Student: The site has a lone arginine among acidic, polar and nonpolar neighbors. It belongs to a cyclic-phosphate processing receiver domain-containing protein from Lactobacillaceae, perhaps shown as just one domain.

The target sequence is: MKLFLDDLRNVPEGWELVNTVPELEEVFLKHKDQVTHISLDNSLGWNTPQGKTFVDDFIEHQWDVENIWLHSSDFMAVDYMKEQLDIARRGGVISENIKVQIKNYPEDYK

The starting nanobody is: QVQLVESGGGLVQAEGSLRLSCLVSGDNFSRSLLGWYRQAPGKQREFVARIFGERIIKYADSVRGRFTISKDNSKKTLYLQMGSLQPEDTAVYYCRLISYYDYWGQGTQVTVSS

Predicted structure:
Amino acid sequence: MKLFLDDLRNVPEGWELVNTVPELEEVFLKHKDQVTHISLDNSLGWNTPQGKTFVDDFIEHQWDVENIWLHSSDFMAVDYMKEQLDIARRGGVISENIKVQIKNYPEDYK
Amino acid sequence: QVQLVESGGGLVQAEGSLRLSCLVSGDNFSRSLLGWYRQAPGKQREFVARIFGERIIKYADSVRGRFTISKDNSKKTLYLQMGSLQPEDTAVYYCRLISYYDYWGQGTQVTVSS
């Protein structure tokens, strides 16, 4: 199961769209053993938590997933999310086996 | 370039208390994972406590309930409040910072007499 966090309605083939961080967390926790990929945008609208909030929660609860992808054009948010995930992995807070990658192109999802 | 300087070590009687400080220069202190390790004579260096962000804290079982890790982001200082000290706590205590790189301080001696 591959979860795509974005406020747009266009989702890559084979991915499940979630529009908000609370929705992502609900679906992720319900299907924890089946989720293999989470891909994050940061800007999700003016009245909802940004995608980096999911990264903060993921680290705080010490969750686990095989792949976290970052598909946001918000360069500062991507730097924050990647830095925090990298530190948490190296520090043993979350699994070092989690693959964190920046995936900004449609071909990355094929 | 990051430097870590420990202070606050010394000689204390059993059941006493000490507060260790680690001053960090350079790098992004508030976004880093910070920790304390210790090494007793003839033993391997062992984990004591770590903090990531404001609330993600872990202690070694041997110090749980007696030691408290904390930090002050504005002073770029990591603390270890050590209470109910025992002779077995005698060691050199090291500060560690994980950011882009992994950094260690040079250590501060804590000696607990009976």

How do they meet?

Tutor: All the structures and outcomes here are model predictions, not measurements. Numbering runs sequentially along each chain, without an antibody scheme.

That arginine is the target's R90, on a largely helical surface. The binder's CDR3 touches it through I98 and hydrogen-bonds to it through backbone contacts at S99 and Y100. In CDR2, F52 rests against target I59, Q84, I87 and A88, I56 meets I59 and E60, and R55 forms a salt bridge with E60. In CDR1, L33 touches target G91, while R31 reaches Y80, E83 and Q84.

Student: What does R31L+I56V do to the binder?

Tutor: Computed binding goes up. L31 gives up the salt bridge to target E83 but keeps the Y80 contact and the backbone hydrogen bond to Q84. V56 stays beside target E60 and trades I59 for Q62, and the binder's R50 gains a hydrogen bond to the G92 backbone. Neither mutation can take sole credit. This design becomes the parent sequence, which further mutations build on.

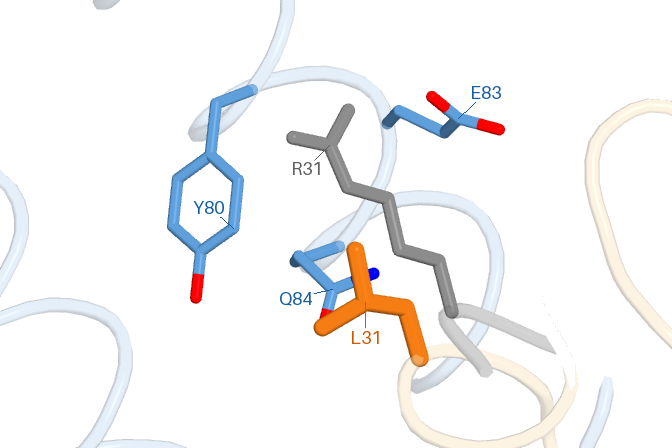
R31L near Y80, E83 and Q84, with the old side chain gray, the new one orange and target residues blue. These views use one predicted model apiece and draw its polar contacts as dashes; the discussion ignores those that don't recur across predictions.

Student: And L31F, in CDR1?

Tutor: It takes computed binding down, so L31 stays. Phenylalanine retains the contacts with target Y80 and Q84, but the binder's F52 loses touch with V93. The larger ring may shift how the loops sit.

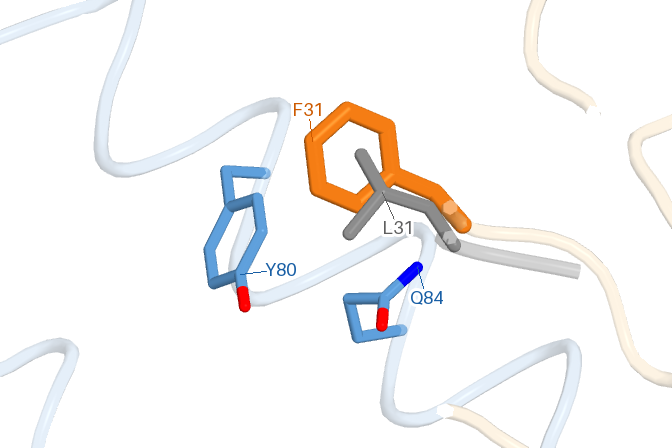
L31F beside target Y80 and Q84.

Student: How about R50W+F52L+V56E+S99R?

Tutor: Computed binding goes far down, and the design is dropped. No reliable pose emerges, so new contacts can't be described. In the parent sequence, R50 hydrogen-bonds to the backbone of target G91 and G92, F52 covers a nonpolar patch, V56 adjoins E60, and S99 bonds to R90. Putting glutamate near E60 and arginine near R90 could cause repulsion, but any of the four might be responsible.

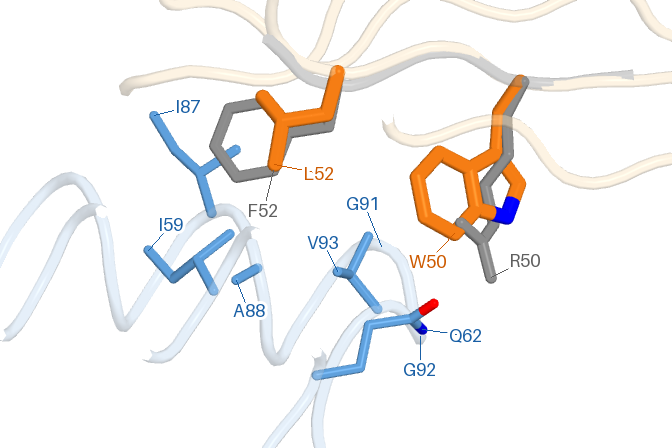
F52L and R50W laid onto the earlier design's pose, near target I59, I87, A88, G92 and V93.

Student: What happens with I98Y, in CDR3?

Tutor: Computed binding goes down sharply, again without a trustworthy pose, and I98 is retained. Isoleucine nestles against target I87 and R90, where a long aromatic side chain with a polar tip probably doesn't fit.

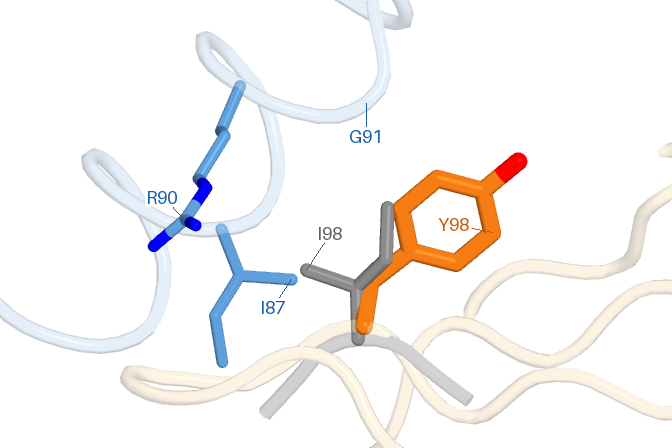
I98Y with target I87, R90 and G91.

Student: What about an acid in CDR1, L31E?

Tutor: Down goes computed binding, and the parent sequence stands. The backbone hydrogen bond to target Q84 survives, but contact with Y80 disappears. Glutamate is probably a poorer partner for that ring, and it brings negative charge near the target's E83.

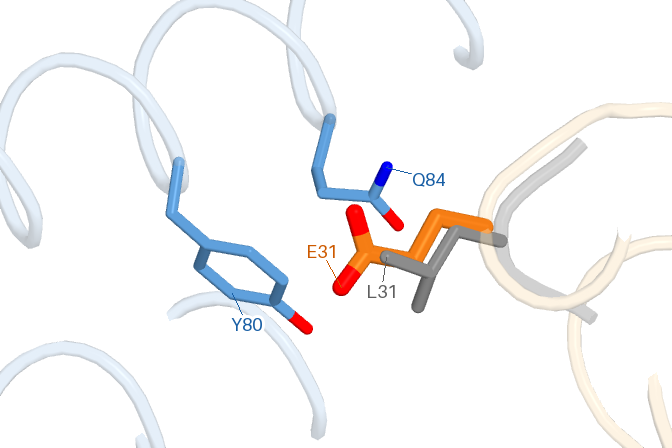
L31E next to target Y80 and Q84.

Student: And I98L?

Tutor: Computed binding goes up, making this the parent sequence. Leucine keeps target R90 and lets go of I87. Elsewhere, the binder's Y100 regains its backbone hydrogen bond to R90, while R50 loses contact with V93. Moving the side chain's branch away from the backbone may help CDR3 settle against R90.

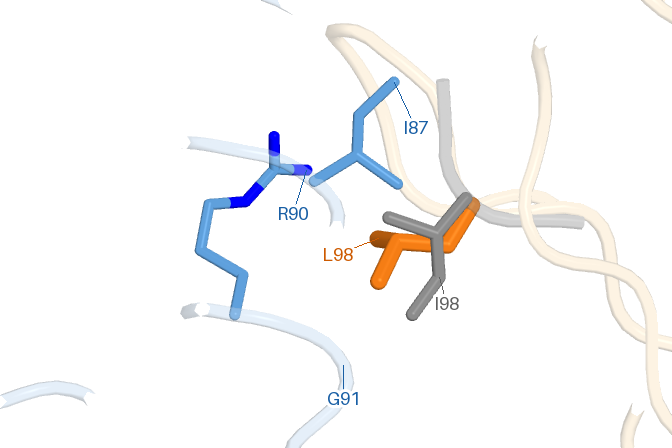
I98L among target I87, R90 and G91.

Student: What does its neighbor do as S99T?

Tutor: Computed binding goes down a long way, so serine remains. Both residues make the same backbone hydrogen bond to target R90, and the contacts don't explain the loss. Perhaps even one extra methyl group crowds this position or disturbs the loop.

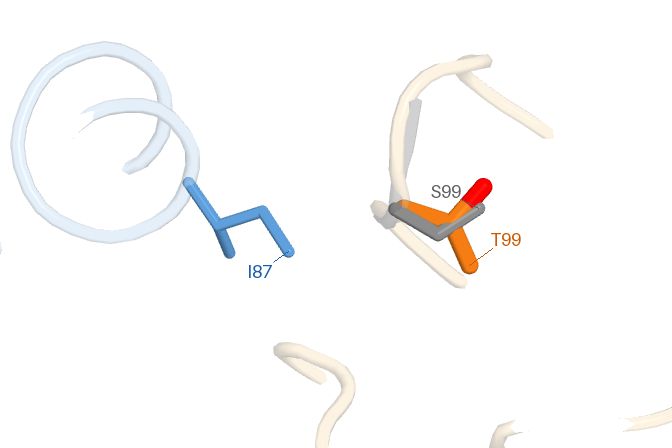
S99T near target I87.

Student: How does R50F fare, in CDR2?

Tutor: With it, computed binding goes down, and R50 is kept. Phenylalanine touches target V93 but cannot replace arginine's hydrogen bond to the G92 backbone. The binder's V56 picks up I59, while Y100 loses its bond to R90. I infer that this target loop is better served by a hydrogen-bond donor than by added nonpolar surface.

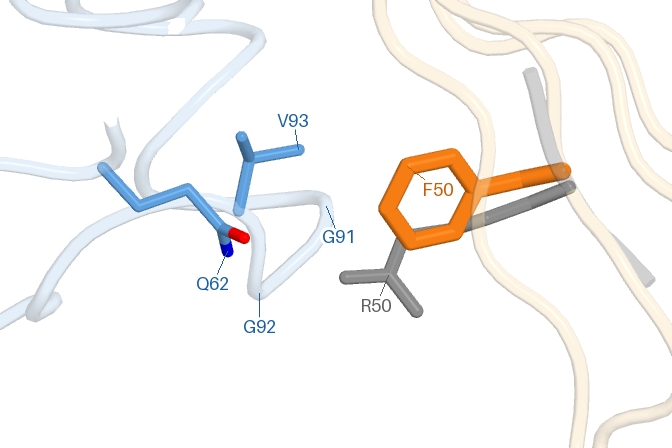
R50F facing target Q62, G91, G92 and V93.

Student: What comes of L31N+V56I+L98V+Y101G?

Tutor: Computed binding goes down steeply, and none is adopted. N31 only grazes target Q84 and I87, losing the backbone hydrogen bond. I56 holds E60 but not Q62, V98 adds I87 and G91 to its R90 contact, and position 101 in CDR3 remains marginal. Target V93 gains the binder's L33 and R50 but loses F52. The missing Q84 bond is a suspect, though the mutations can't be separated.

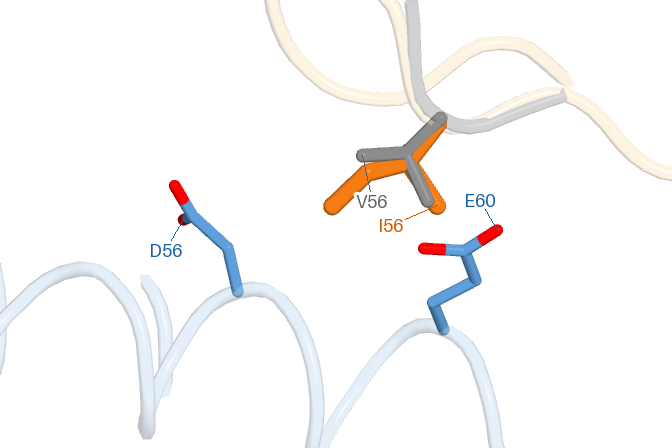
V56I near target D56 and E60, with the old binder laid onto the new pose.

Student: And Y100Q, in CDR3?

Tutor: Computed binding holds about level, so the parent sequence is unchanged. Glutamine preserves the backbone hydrogen bond to target R90, suggesting that the tyrosine ring contributes little.

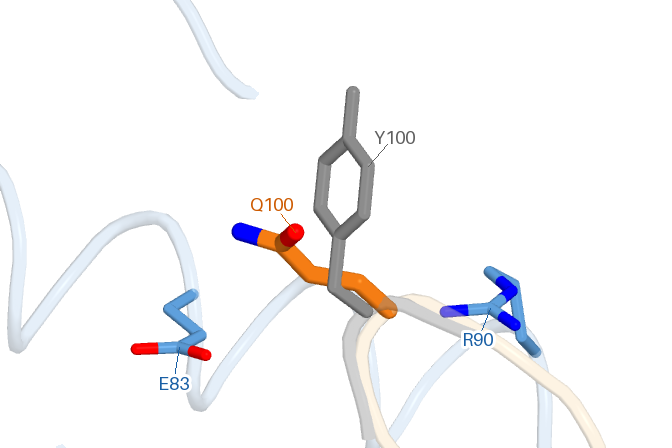
Y100Q beside target E83 and R90.

Student: What about N28T+G53R+Y100R+Y101G?

Tutor: This time computed binding goes up, and all four enter the parent sequence. In CDR2, G53 has no lasting contact, whereas R53 lies against target D56, forms a salt bridge with it, and hydrogen-bonds to Y80 and Q84. R100 keeps the R90 backbone bond and adds salt bridges to target D79 and E83. Position 28 in CDR1 stays off the interface, and 101 still just brushes R90. Pairing arginines with the target's acids is the likely reason, although no design isolates either one.

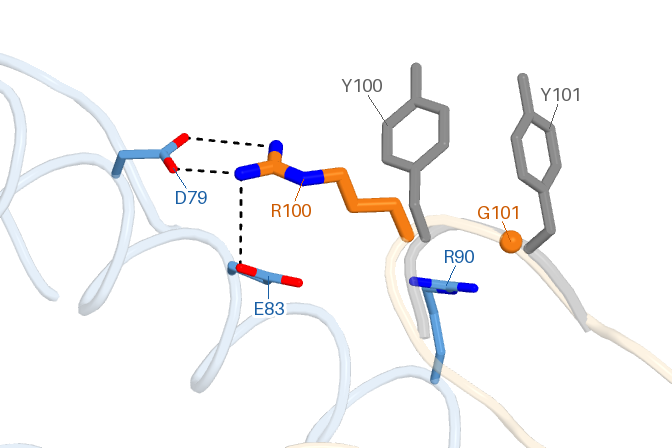
Y100R and Y101G near target D79, E83 and R90.

Student: Where does L31I+R55A lead?

Tutor: Computed binding goes down, so both are set aside. Isoleucine keeps the backbone bond to target Q84 but loses leucine's close fit against Y80 and Q84. In CDR2, alanine cannot form R55's salt bridge with target E60. Either loss could matter.

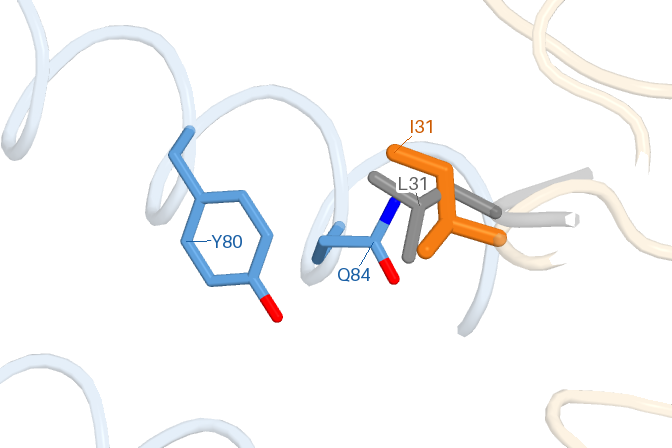
L31I alongside target Y80 and Q84.

Student: And R53T+L98V+S99W+R100H?

Tutor: They send computed binding far down, leaving the parent sequence in place. T53 loses the links to target D56, Y80 and Q84. H100 still touches and hydrogen-bonds to E83, but both salt bridges vanish. V98 stays on R90, and W99 adds contact with I87. The binder's L31, F52 and V56 each shed a contact too. Lost charge pairing and bulk at 99 are both plausible causes.

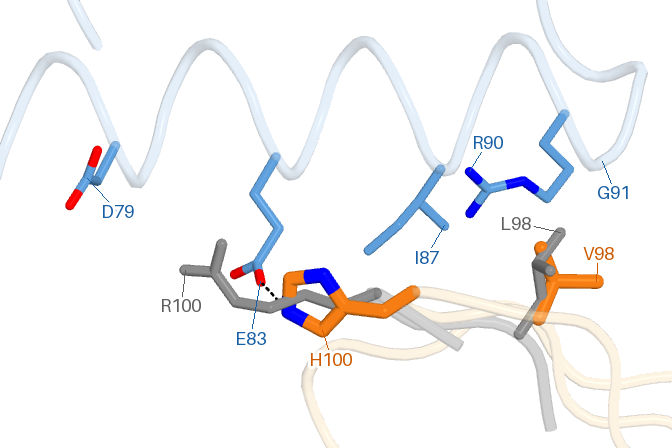
R100H and L98V with target D79, E83, I87, R90 and G91.

Student: What is the result of F52L+S99I?

Tutor: Computed binding goes down heavily, and neither is kept. L52 still meets target I59, A88 and V93, but no longer I87. I99 reaches E83 and I87 while retaining the R90 backbone bond. Leucine may cover the nonpolar patch less well, but the earlier threonine result suggests that replacing S99 could be enough by itself.

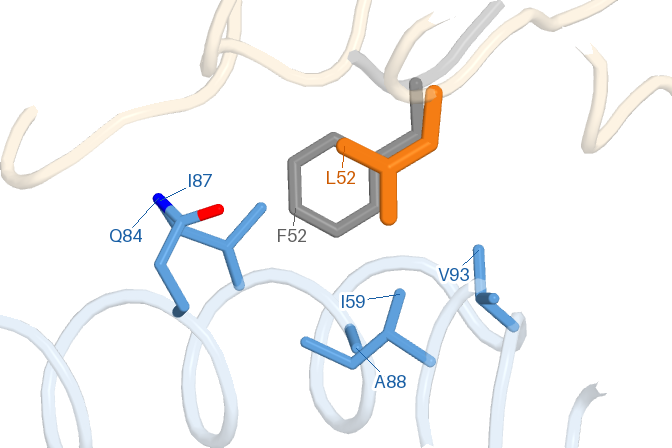
F52L amid target I59, Q84, I87, A88 and V93.

Student: How about L33I+G101P?

Tutor: Computed binding goes well down, so the parent sequence stays. I33, in CDR1, adds target I87 to its G91 contact, while P101 has no stable contact. The binder's R53 gains I59, and D102 forms a salt bridge with R90, but R100 loses its bridge to D79 and its close fit against E83. Proline may constrain CDR3 and misplace R100, though I33 can't be cleared.

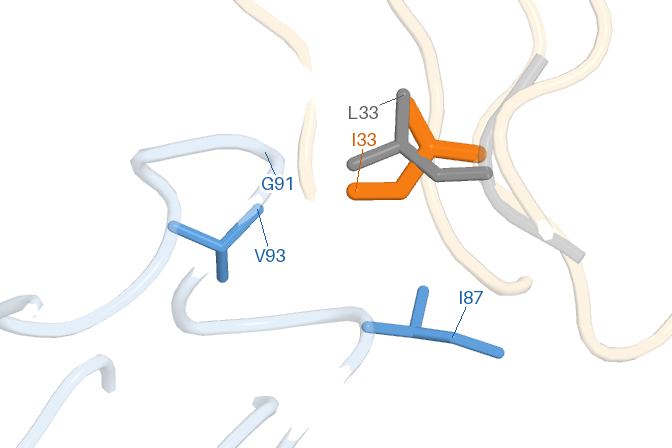
L33I with target I87, G91 and V93.

Student: And F52Y+S99K?

Tutor: By a wide margin, computed binding goes down, and the pair is discarded. Y52 keeps phenylalanine's contacts and adds hydrogen bonds to target Q84, including its backbone. K99 keeps the R90 bond and adds I87. These gains don't explain the outcome. Burying a hydroxyl could be costly, as could placing a long, positive side chain at 99.

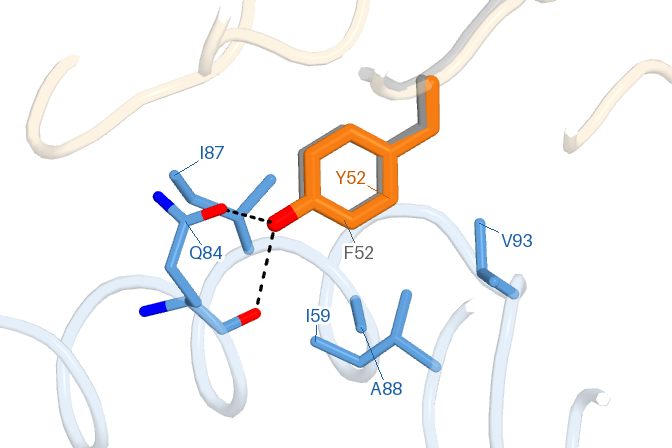
F52Y against target I59, Q84, I87, A88 and V93.

Student: What does L31V+R50D do?

Tutor: Computed binding goes down, and the design isn't carried forward. The shorter V31 retains only the backbone bond to target Q84, losing Y80. D50 gives up the G92 hydrogen bond and the V93 contact, and merely skims G91. The binder's K58 gains a bond to the G91 backbone, apparently too little to compensate.

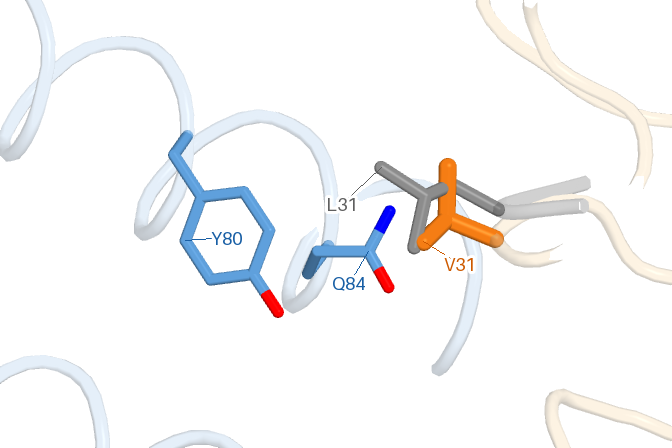
L31V close to target Y80 and Q84.

Student: Which design is best overall?

Tutor: The one carrying N28T+R31L+G53R+I56V+I98L+Y100R+Y101G. Its computed binding is far above that of the starting nanobody, and its interface is predicted with confidence.

Its sequence is: QVQLVESGGGLVQAEGSLRLSCLVSGDTFSLSLLGWYRQAPGKQREFVARIFRERVIKYADSVRGRFTISKDNSKKTLYLQMGSLQPEDTAVYYCRLLSRGDYWGQGTQVTVSS

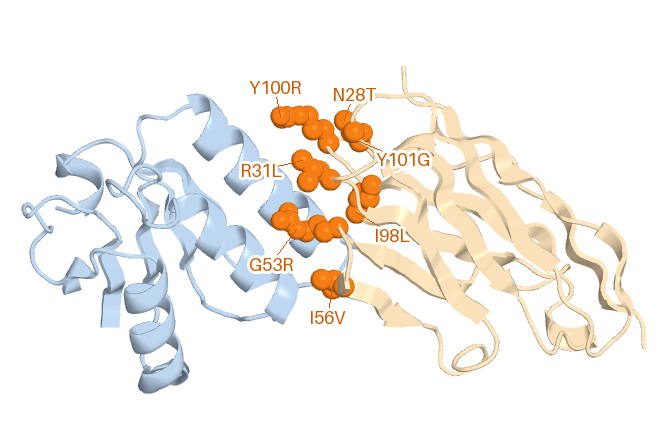
The whole final complex, with the target pale blue, the binder pale orange and side chains that differ from the start as orange spheres.

Student: So what does this target want from a binder?

Tutor: The predictions favor a nonpolar center ringed by arginines. The binder's F52 covers target I59, I87, A88 and V93, with L33 on G91 and V56 by E60 and Q62. Leucine suits position 31, against target Y80 and Q84, and position 98, against R90.

Around them, the binder's R53 pairs with target D56, R55 with E60, and R100 with D79 and E83, while R50 donates a hydrogen bond to the G92 backbone. Position 99 favors a small serine, which joins R100 in backbone bonding to target R90.

The predictions argue against anything larger at binder position 99, tyrosine at 98, phenylalanine or glutamate at 31, and phenylalanine at 50. Replacing F52, removing R53, R55 or R100, and putting proline at 101 also look unfavorable, though those changes appear only in combinations. Several designs gain contacts while computed binding goes down, so favor side chains that match the local shape and charge over ones that simply touch more.